Side-chain swaps in an antibody against an RNA-binding S4 domain

Target, an RNA-binding S4 domain-containing protein from Blastocatellia: MRLDLFLKISRLIPRRSLAQRFCDSGQIFVNGMVARSAKNVKAGDLIEIRAREEIRVYRIESVPISKQISKGDAANITLLISQSALPIFLSP

Starting antibody Fv: VH: EVKLVESGGDLVKPGGSLKLSCAASGFTFSDFFMSWVRQTPDKRLEWVATILEDGSRTYYPDSVKGRFTISRDNAKNTLYLQMSSLKSEDTAMYYCARGVFLAAPYFDYWGQGTTVTVSS VL: DIELTQSPSSLTVTAGEKVTMSCKSSQSLLLPNNIINALTWYQQKPGQPPKLLIYWASTRHSGVPDRFTGSGSGRDFTLTISSVQAEDLAVYYCQNGLLGSITFGAGTKLELK

Structure prediction before any mutation:
Amino acid sequence: MRLDLFLKISRLIPRRSLAQRFCDSGQIFVNGMVARSAKNVKAGDLIEIRAREEIRVYRIESVPISKQISKGDAANITLLISQSALPIFLSP
Amino acid sequence: EVKLVESGGDLVKPGGSLKLSCAASGFTFSDFFMSWVRQTPDKRLEWVATILEDGSRTYYPDSVKGRFTISRDNAKNTLYLQMSSLKSEDTAMYYCARGVFLAAPYFDYWGQGTTVTVSS
Amino acid sequence: DIELTQSPSSLTVTAGEKVTMSCKSSQSLLLPNNIINALTWYQQKPGQPPKLLIYWASTRHSGVPDRFTGSGSGRDFTLTISSVQAEDLAVYYCQNGLLGSITFGAGTKLELK
């Protein structure tokens, strides 16, 4: 399944156009490597998402066959591994 | 192929300033966070600075905070380290390093380094 | 700050021997939810920059020979070389990869008789 569609159906980034923009700006990494919206993902892959103020890491538990799944099912196809504030080390 | 080439190392006196450069090629530079890591004469490795892909955030250990500034020019595929108020403890080989996976960072490619000597 | 203690500081061995070296962390390097150990191993040959060997405790970087094995979890990590070759003469460093606190061990120097 394409990364951008997976981000949408898993509700990690619930709008596909926004998921594509995150990929295009280099904010999505799969297994430590920057990933474009068309990258195929599979169970066991690690997704790092860099938002403005935080980093979240998810493991893919399953990739559904359907492109539409319930909110409850969407919560079960990923596991949150880490959620950290971006450290603010300020030097003048 | 991924290539990182540091330059600008020199002999400077304490209190002096120096700007290091790292020319990157063989990859999309703006996709990677970048770091400077130094190796002191006793061969210890010390992290010096990190800059995110878009330059939006920078990180430093206390030992260099306020004296060193990391920057990048993504249009020129170049990483910089501006050093000021240099001390003898800053004497080291300075490496440019490409970072991977910011949540659990490691450096998959390193340059050859450039030598900074701070001496009276 | 996270301290990494590497032992031994140096080893002298004969080619073909198995070598084991340790990196111990003052804090757990296991990310929340117990999946990634943020511990990296580098090899530095004389006159060269460090090179990535193993990341996330046990994953070999591309091109690293199978004789290099990383293991361990939490605070205790091991690098094993199953049959040392002459080209393995180097200093080996571990690195913590916890966000905002990158530190390195002092290194283990591998020498051949």
């Amino acid at each position: 399944m394409r990364l951008d569609l997976f981000l949408k159906i898993s509700r990690l980034i619930p709008r596909r156009s926004l998921a594509q923009r995150f990929c295009d700006s280099g904010q999505i990494f799969v297994n430590g490597m920057v990933a474009r919206s068309a990258k195929n993902v599979k169970a066991g892959d690690l997704i790092e998402i860099r938002a403005r103020e935080e980093i979240r890491v998810y493991r893919i538990e399953s990739v559904p066959i359907s492109k539409q799944i319930s909110k409850g099912d969407a919560a079960n196809i990923t596991l949150l591994i880490s959620q950290s504030a971006l450290p603010i080390f300020l030097s003048p | 192929e991924v290539k990182l080439v540091e330059s600008g190392g020199d002999l400077v006196k304490p209190g002096g300033s120096l700007k290091l450069s790292c020319a990157a090629s063989g990859f999309t530079f703006s996709d990677f966070f970048m770091s400077w890591v130094r190796q002191t004469p006793d061969k210890r490795l010390e992290w010096v600075a990190t800059i995110l892909e878009d330059g939006s955030r920078t990180y430093y250990p206390d030992s260099v905070k306020g004296r060193f500034t990391i920057s990048r020019d993504n249009a020129k595929n170049t990483l910089y380290l501006q050093m000021s108020s240099l001390k003898s403890e800053d004497t080291a080989m300075y490496y440019c390093a490409r970072g991977v996976f910011l949540a659990a960072p490691y450096f998959d490619y390193w340059g050859q380094g450039t030598t900074v000597t701070v001496s009276s | 700050d996270i301290e990494l203690t590497q032992s031994p500081s140096s080893l002298t061995v004969t080619a073909g021997e198995k070598v084991t070296m340790s990196c111990k962390s003052s804090q757990s390097l296991l990310l929340p939810n117990n999946i990634i150990n943020a511990l990296t191993w580098y090899q530095q040959k004389p006159g060269q920059p460090p090179k990535l060997l193993i990341y996330w405790a046990s994953t070999r970087h591309s091109g690293v020979p199978d004789r290099f094995t990383g293991s361990g979890s939490g605070r205790d990590f091991t690098l094993t070389i199953s049959s040392v070759q002459a080209e393995d003469l180097a200093v080996y460093y571990c690195q913590n990869g916890l966000l905002g606190s990158i530190t390195f061990g002092a290194g283990t120097k591998l020498e051949l008789k």

The site combines target strands, bearing Glu48, Arg50, Ile55, Val57 and Leu79 to Ser82, with loops around Gly32 and Pro87. Antibody residues are marked heavy or light and numbered sequentially along each chain. All structures and binding effects here are computed, not measured. Each design is compared with the parent, the best design so far.

1. Is heavy p.Leu102Asn with light p.Ile35Trp/p.Trp56Thr/p.Gly100Met predicted to improve on the parent? Result: No, a step backward. In the parent, heavy Leu102 rests on target Arg50 and Ile55, light Ile35 on target Leu79 and Ile81, and light Trp56 on target Leu46. These nonpolar contacts may suffer, but the variant has no reliable pose to inspect.

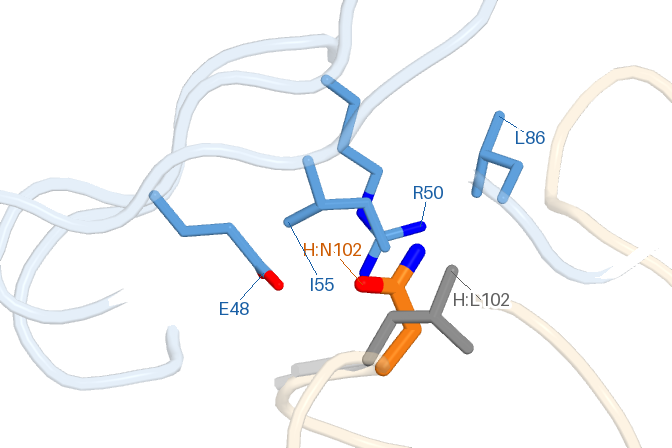
Heavy p.Leu102Asn, overlaid on the parent's pose near target Glu48, Arg50 and Ile55, with the old side chain gray, the new orange and the target blue. These views use one predicted model apiece and draw its polar contacts as dashes; the discussion ignores those that don't recur across predictions.

2. Is heavy p.Leu102Arg predicted to strengthen or weaken binding? Result: Weaken it. The pose is uncertain, but this CDR-H3 swap would replace leucine's nonpolar packing with a positive charge beside target Arg50, plausibly a poor match.

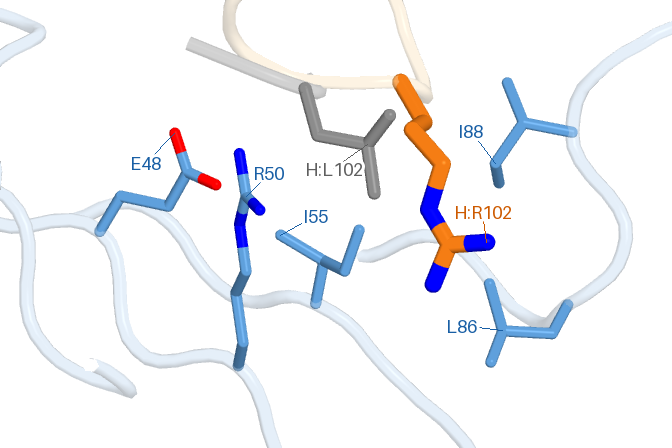
Heavy p.Leu102Arg near target Glu48, Arg50 and Ile55.

3. What is the best estimate for binding with heavy p.Phe33Met/p.Ala103Met and light p.Pro32Ser/p.Asn33Asp? Result: It weakens, by this estimate. Heavy Ala103 sits against target Ile55, where methionine may be too large. Light Asn33 hydrogen-bonds to the target Leu80 backbone, and aspartate lacks its donor group. With no dependable pose, both explanations remain guesses.

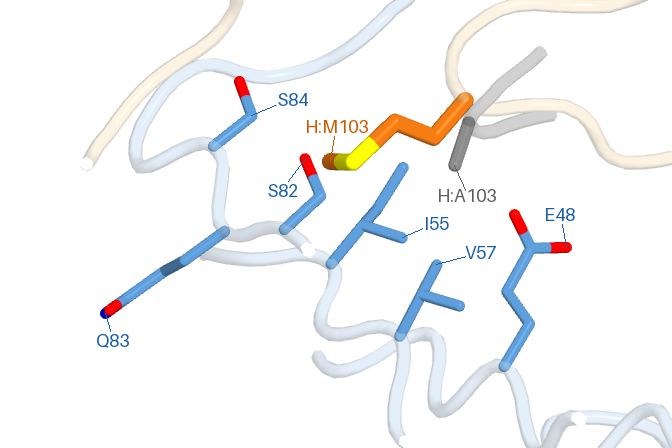
Heavy p.Ala103Met near target Glu48, Ile55 and Val57.

4. Is heavy p.Asp31Tyr/p.Phe101Asn with light p.Gly100Phe a predicted improvement? Result: No, a step backward. The parent's heavy Phe101 lies across target Gly32, Glu48 and Val57, a surface asparagine probably covers less well. The other swaps add bulk near target Val34 and Pro87. The new contacts are unresolved.

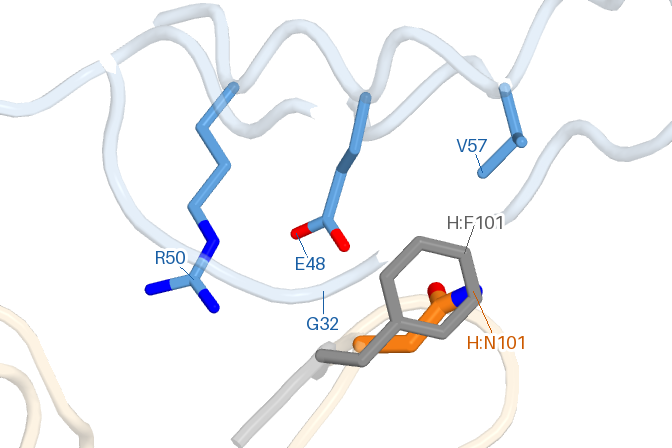
Heavy p.Phe101Asn near target Gly32, Glu48 and Val57.

5. Does heavy p.Tyr59Arg/p.Phe101Met/p.Leu102His with light p.Trp56Asn strengthen or weaken predicted binding? Result: It weakens it. Every replaced residue touches the target in the parent, including heavy Tyr59, which hydrogen-bonds to the target Pro87 backbone. Lost aromatic packing may matter, though no trustworthy pose emerges.

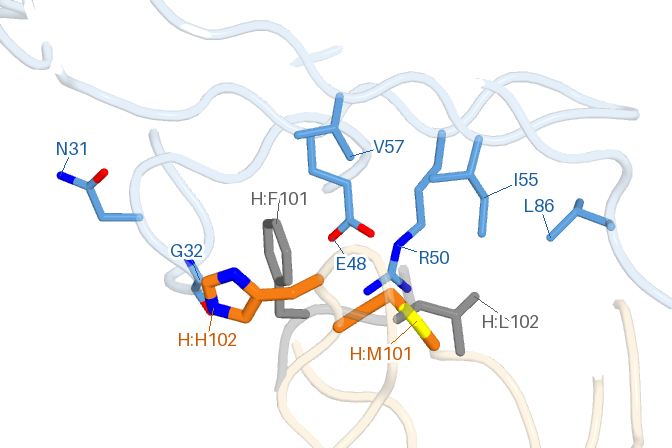
Heavy p.Phe101Met/p.Leu102His, overlaid on the parent's pose near target Gly32, Glu48, Arg50 and Val57.

6. How is binding estimated to fare with heavy p.Asp31Glu/p.Phe101Met and light p.Leu31Asp/p.Leu99Asn? Result: It weakens. Methionine keeps heavy 101 nonpolar but gives up the flat ring, while light 99 turns polar beside target Pro87. The complex is too uncertain to single out a cause.

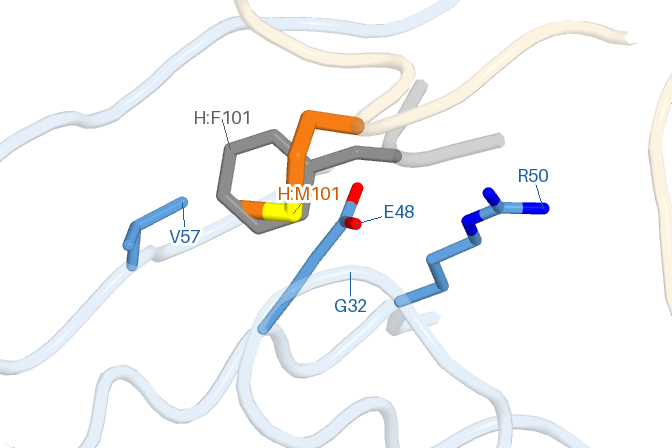
Heavy p.Phe101Met near target Gly32, Glu48 and Val57.

7. Is heavy p.Glu53Ile/p.Tyr59Ile/p.Ala103His predicted to beat the parent? Result: No, it falls behind. Isoleucine can make neither heavy Glu53's salt bridge to target Arg50 nor heavy Tyr59's hydroxyl hydrogen bond, and histidine may crowd target Ile55. No firm pose distinguishes these possibilities.

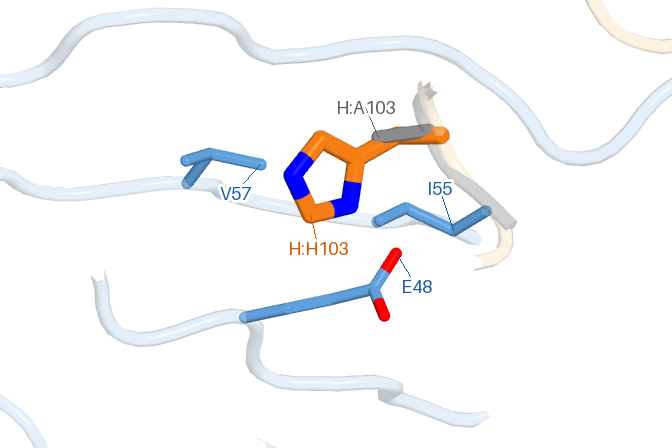
Heavy p.Ala103His, overlaid on the parent's pose near target Glu48, Ile55 and Val57.

8. Is heavy p.Arg57Pro/p.Phe101Leu with light p.Ile35Glu/p.Gly100Lys expected to strengthen or weaken binding? Result: Weaken it. Proline cannot reproduce heavy Arg57's hydrogen bond to the target Arg52 backbone, and glutamate would bring charge to nonpolar target Leu79 and Ile81. Either could contribute, but the pose is unsettled.

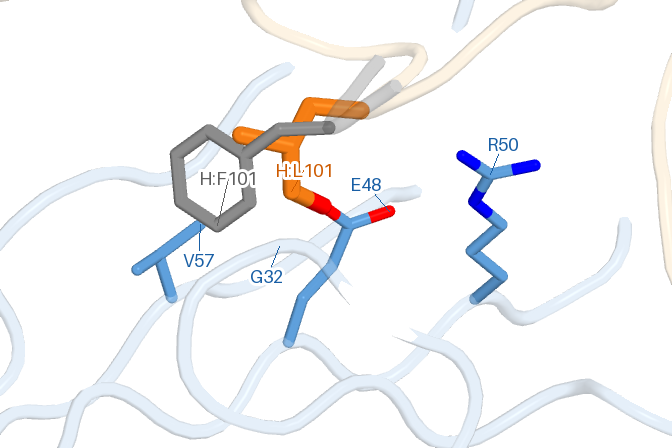
Heavy p.Phe101Leu near target Gly32, Glu48 and Val57.

9. By best estimate, does heavy p.Leu102Phe strengthen, weaken or preserve binding? Result: It weakens it, leaving no reliable pose. Since a nonpolar ring fares poorly here, as arginine does, the space beside target Arg50 and Ile55 may favor leucine's size and shape.

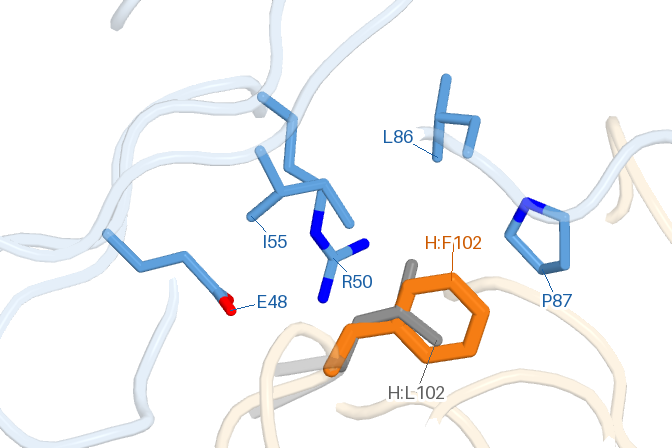
Heavy p.Leu102Phe near target Glu48, Arg50 and Ile55.

10. Is heavy p.Phe33Tyr predicted to improve on the parent? Result: Yes, an improvement, and it becomes the parent. Either ring only grazes target Arg50. Neighboring heavy Phe32 gains contact with target Met33, while heavy Tyr59 loses its hydrogen bond to target Pro87. These shifts do not clearly explain the gain.

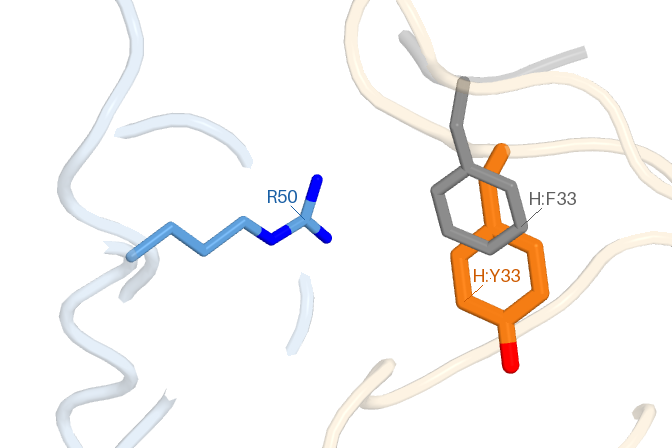
Heavy p.Phe33Tyr beside target Arg50.

11. Is light p.Pro32Tyr predicted to strengthen or weaken binding? Result: Weaken it. This CDR-L1 proline has no lasting target contact in the parent, and the variant cannot be placed with confidence, so contacts offer no explanation.

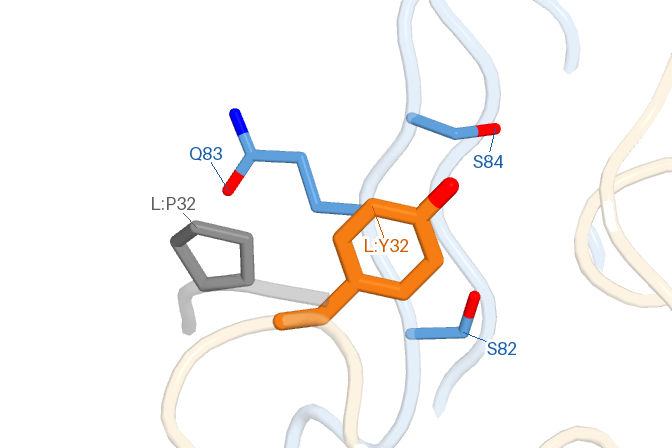
Light p.Pro32Tyr near target Ser82, Gln83 and Ser84.

12. What is the estimated effect of heavy p.Ala104Phe on binding? Result: It roughly preserves it, and the parent stays. Alanine only brushes target Ser82, whereas the ring reaches target Val57, and light Asn33 regains its bond to target Leu80. However, heavy Phe101 loses target Val57, light Ile36 loses target Ser82, and light Trp56 loses target Ile81. The gains and losses seem to cancel.

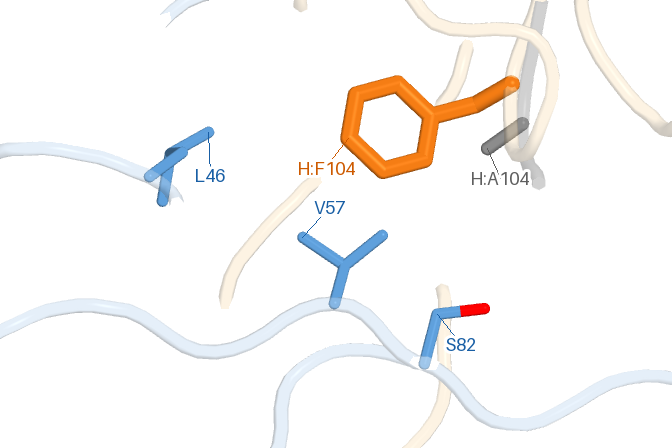
Heavy p.Ala104Phe near target Leu46, Val57 and Ser82.

13. Is heavy p.Arg57Ala/p.Thr58Lys/p.Phe101His/p.Leu102Trp a predicted improvement? Result: No, a large step backward. Heavy 57 and 58 make only glancing contact in this parent, but heavy Phe101 spans target Asn31, Gly32, Leu46, Glu48 and Val57. A more polar ring there and a bulky tryptophan next door are plausible causes, though the new pose is unresolved.

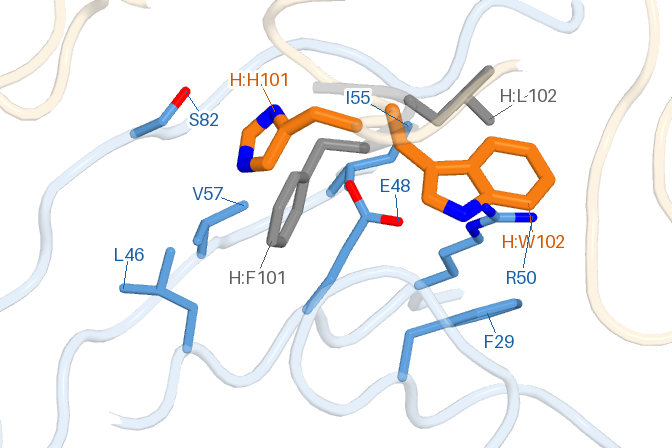
Heavy p.Phe101His/p.Leu102Trp, overlaid on the parent's pose near target Leu46, Glu48, Arg50 and Ile55.

14. Does heavy p.Ala104Phe with light p.Leu31Ser/p.Pro32Tyr/p.Leu99Trp strengthen or weaken predicted binding? Result: It strengthens it greatly, and this becomes the parent. Heavy Phe104 now covers target Val57, Ile81 and Ser82. Light Tyr32 lies against target Leu80 and Ile81 and forms a backbone-to-backbone hydrogen bond with Ile81, which proline, lacking an amide hydrogen, could not donate. Light Ser31 skims target Ile81, while light Trp99 gives up leucine's contact with target Pro87. Heavy Arg57 and Tyr59 gain hydrogen bonds to the target backbone, although the contacts lost in design 12 go again. Neither heavy Phe104 nor light Tyr32 helps alone, so the gain may depend on the combination or on the other swaps.

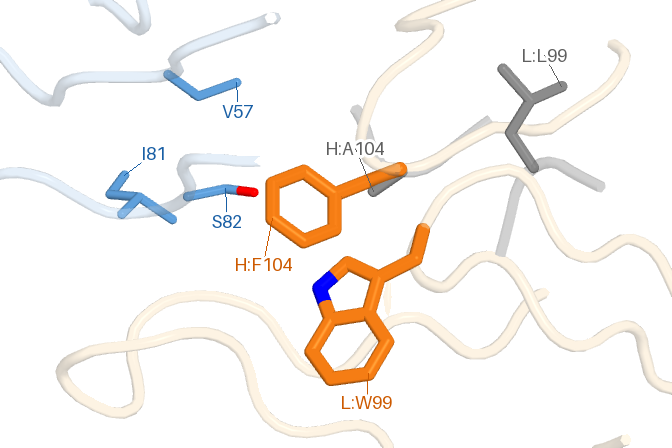
Light p.Leu99Trp and heavy p.Ala104Phe, with the old binder overlaid on the new pose and target Val57, Ile81 and Ser82 drawn.

15. By best estimate, how does heavy p.Asp31Glu/p.Tyr33Phe with light p.Asn34Asp affect binding? Result: It strengthens it, and this becomes the parent. Heavy 31 still meets target Val34, heavy 33 returns to phenylalanine and still grazes target Arg50, and light 34 has no stable contact before or after. Heavy Phe101 recovers target Val57, but the contacts credit no particular swap.

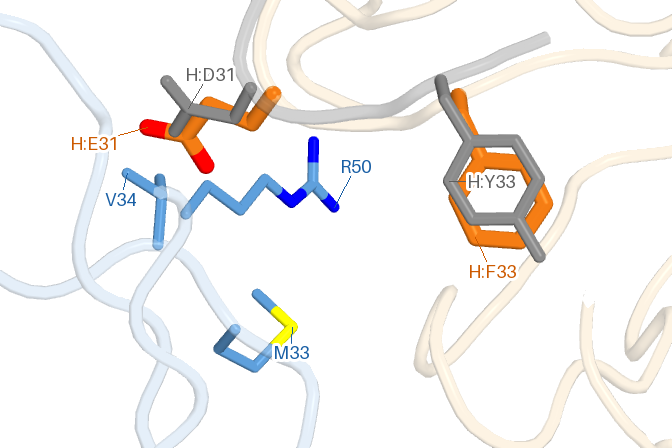
Heavy p.Asp31Glu/p.Tyr33Phe near target Met33, Val34 and Arg50.

16. Is light p.Tyr32Phe predicted to improve on the parent? Result: No, roughly equal, so the parent stays. Phenylalanine keeps the packing on target Leu80 and Ile81 and the backbone hydrogen bond, and also touches target Ser82. The hydroxyl appears dispensable.

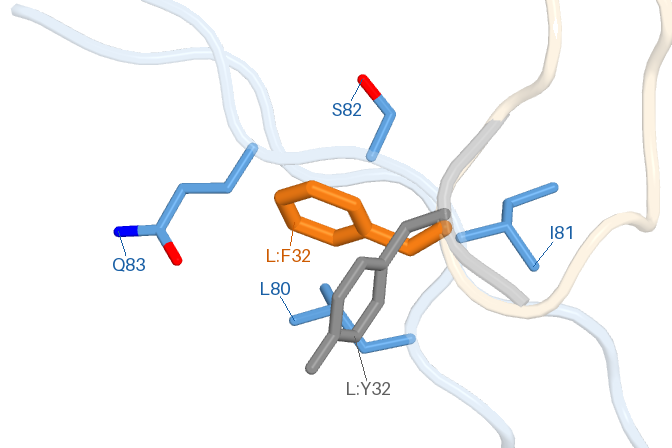
Light p.Tyr32Phe near target Leu80, Ile81 and Ser82.

Design 15 is best overall, with a confidently modelled interface and far better predicted binding than the start. It carries heavy p.Asp31Glu/p.Ala104Phe and light p.Leu31Ser/p.Pro32Tyr/p.Asn34Asp/p.Leu99Trp. In this complex, light Trp99 rests on target Leu86 and hydrogen-bonds to the target Ala85 backbone.

Final sequence: VH: EVKLVESGGDLVKPGGSLKLSCAASGFTFSEFFMSWVRQTPDKRLEWVATILEDGSRTYYPDSVKGRFTISRDNAKNTLYLQMSSLKSEDTAMYYCARGVFLAFPYFDYWGQGTTVTVSS VL: DIELTQSPSSLTVTAGEKVTMSCKSSQSLLSYNDIINALTWYQQKPGQPPKLLIYWASTRHSGVPDRFTGSGSGRDFTLTISSVQAEDLAVYYCQNGLWGSITFGAGTKLELK

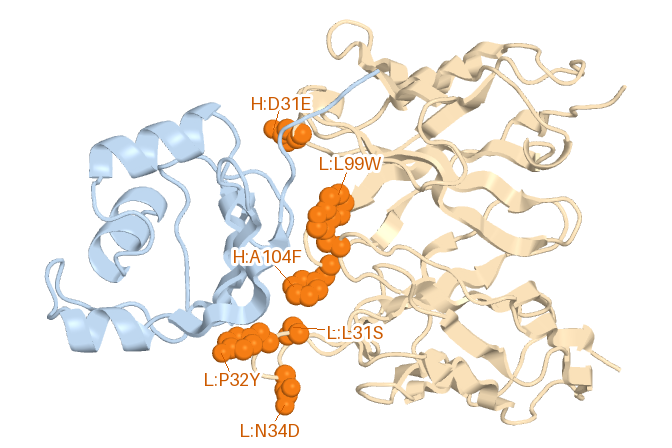
The final complex, with the target pale blue, the binder pale orange and side chains that differ from the start as orange spheres.

What does this target want? The predictions favor a nonpolar CDR-H3: phenylalanine at heavy 101 over target Gly32, Leu46 and Val57, then leucine at 102 and alanine at 103, both touching target Ile55 and bonding through their backbones to target Glu48. Around it, the best design keeps heavy Glu53 paired with target Arg50, and heavy Arg57 and Tyr59 bonded to the target's loop backbones.

Along target Leu79 to Ser82, they favor light Asn33 and Ile35 with an aromatic ring at light 32, tyrosine or phenylalanine, accompanied by heavy Phe104 and light Ser31 and Trp99. They disfavor arginine or phenylalanine at heavy 102, and tyrosine at light 32 introduced alone. Replacing heavy Phe101 or enlarging heavy Ala103 also looks unfavorable, though those swaps are only tested alongside others.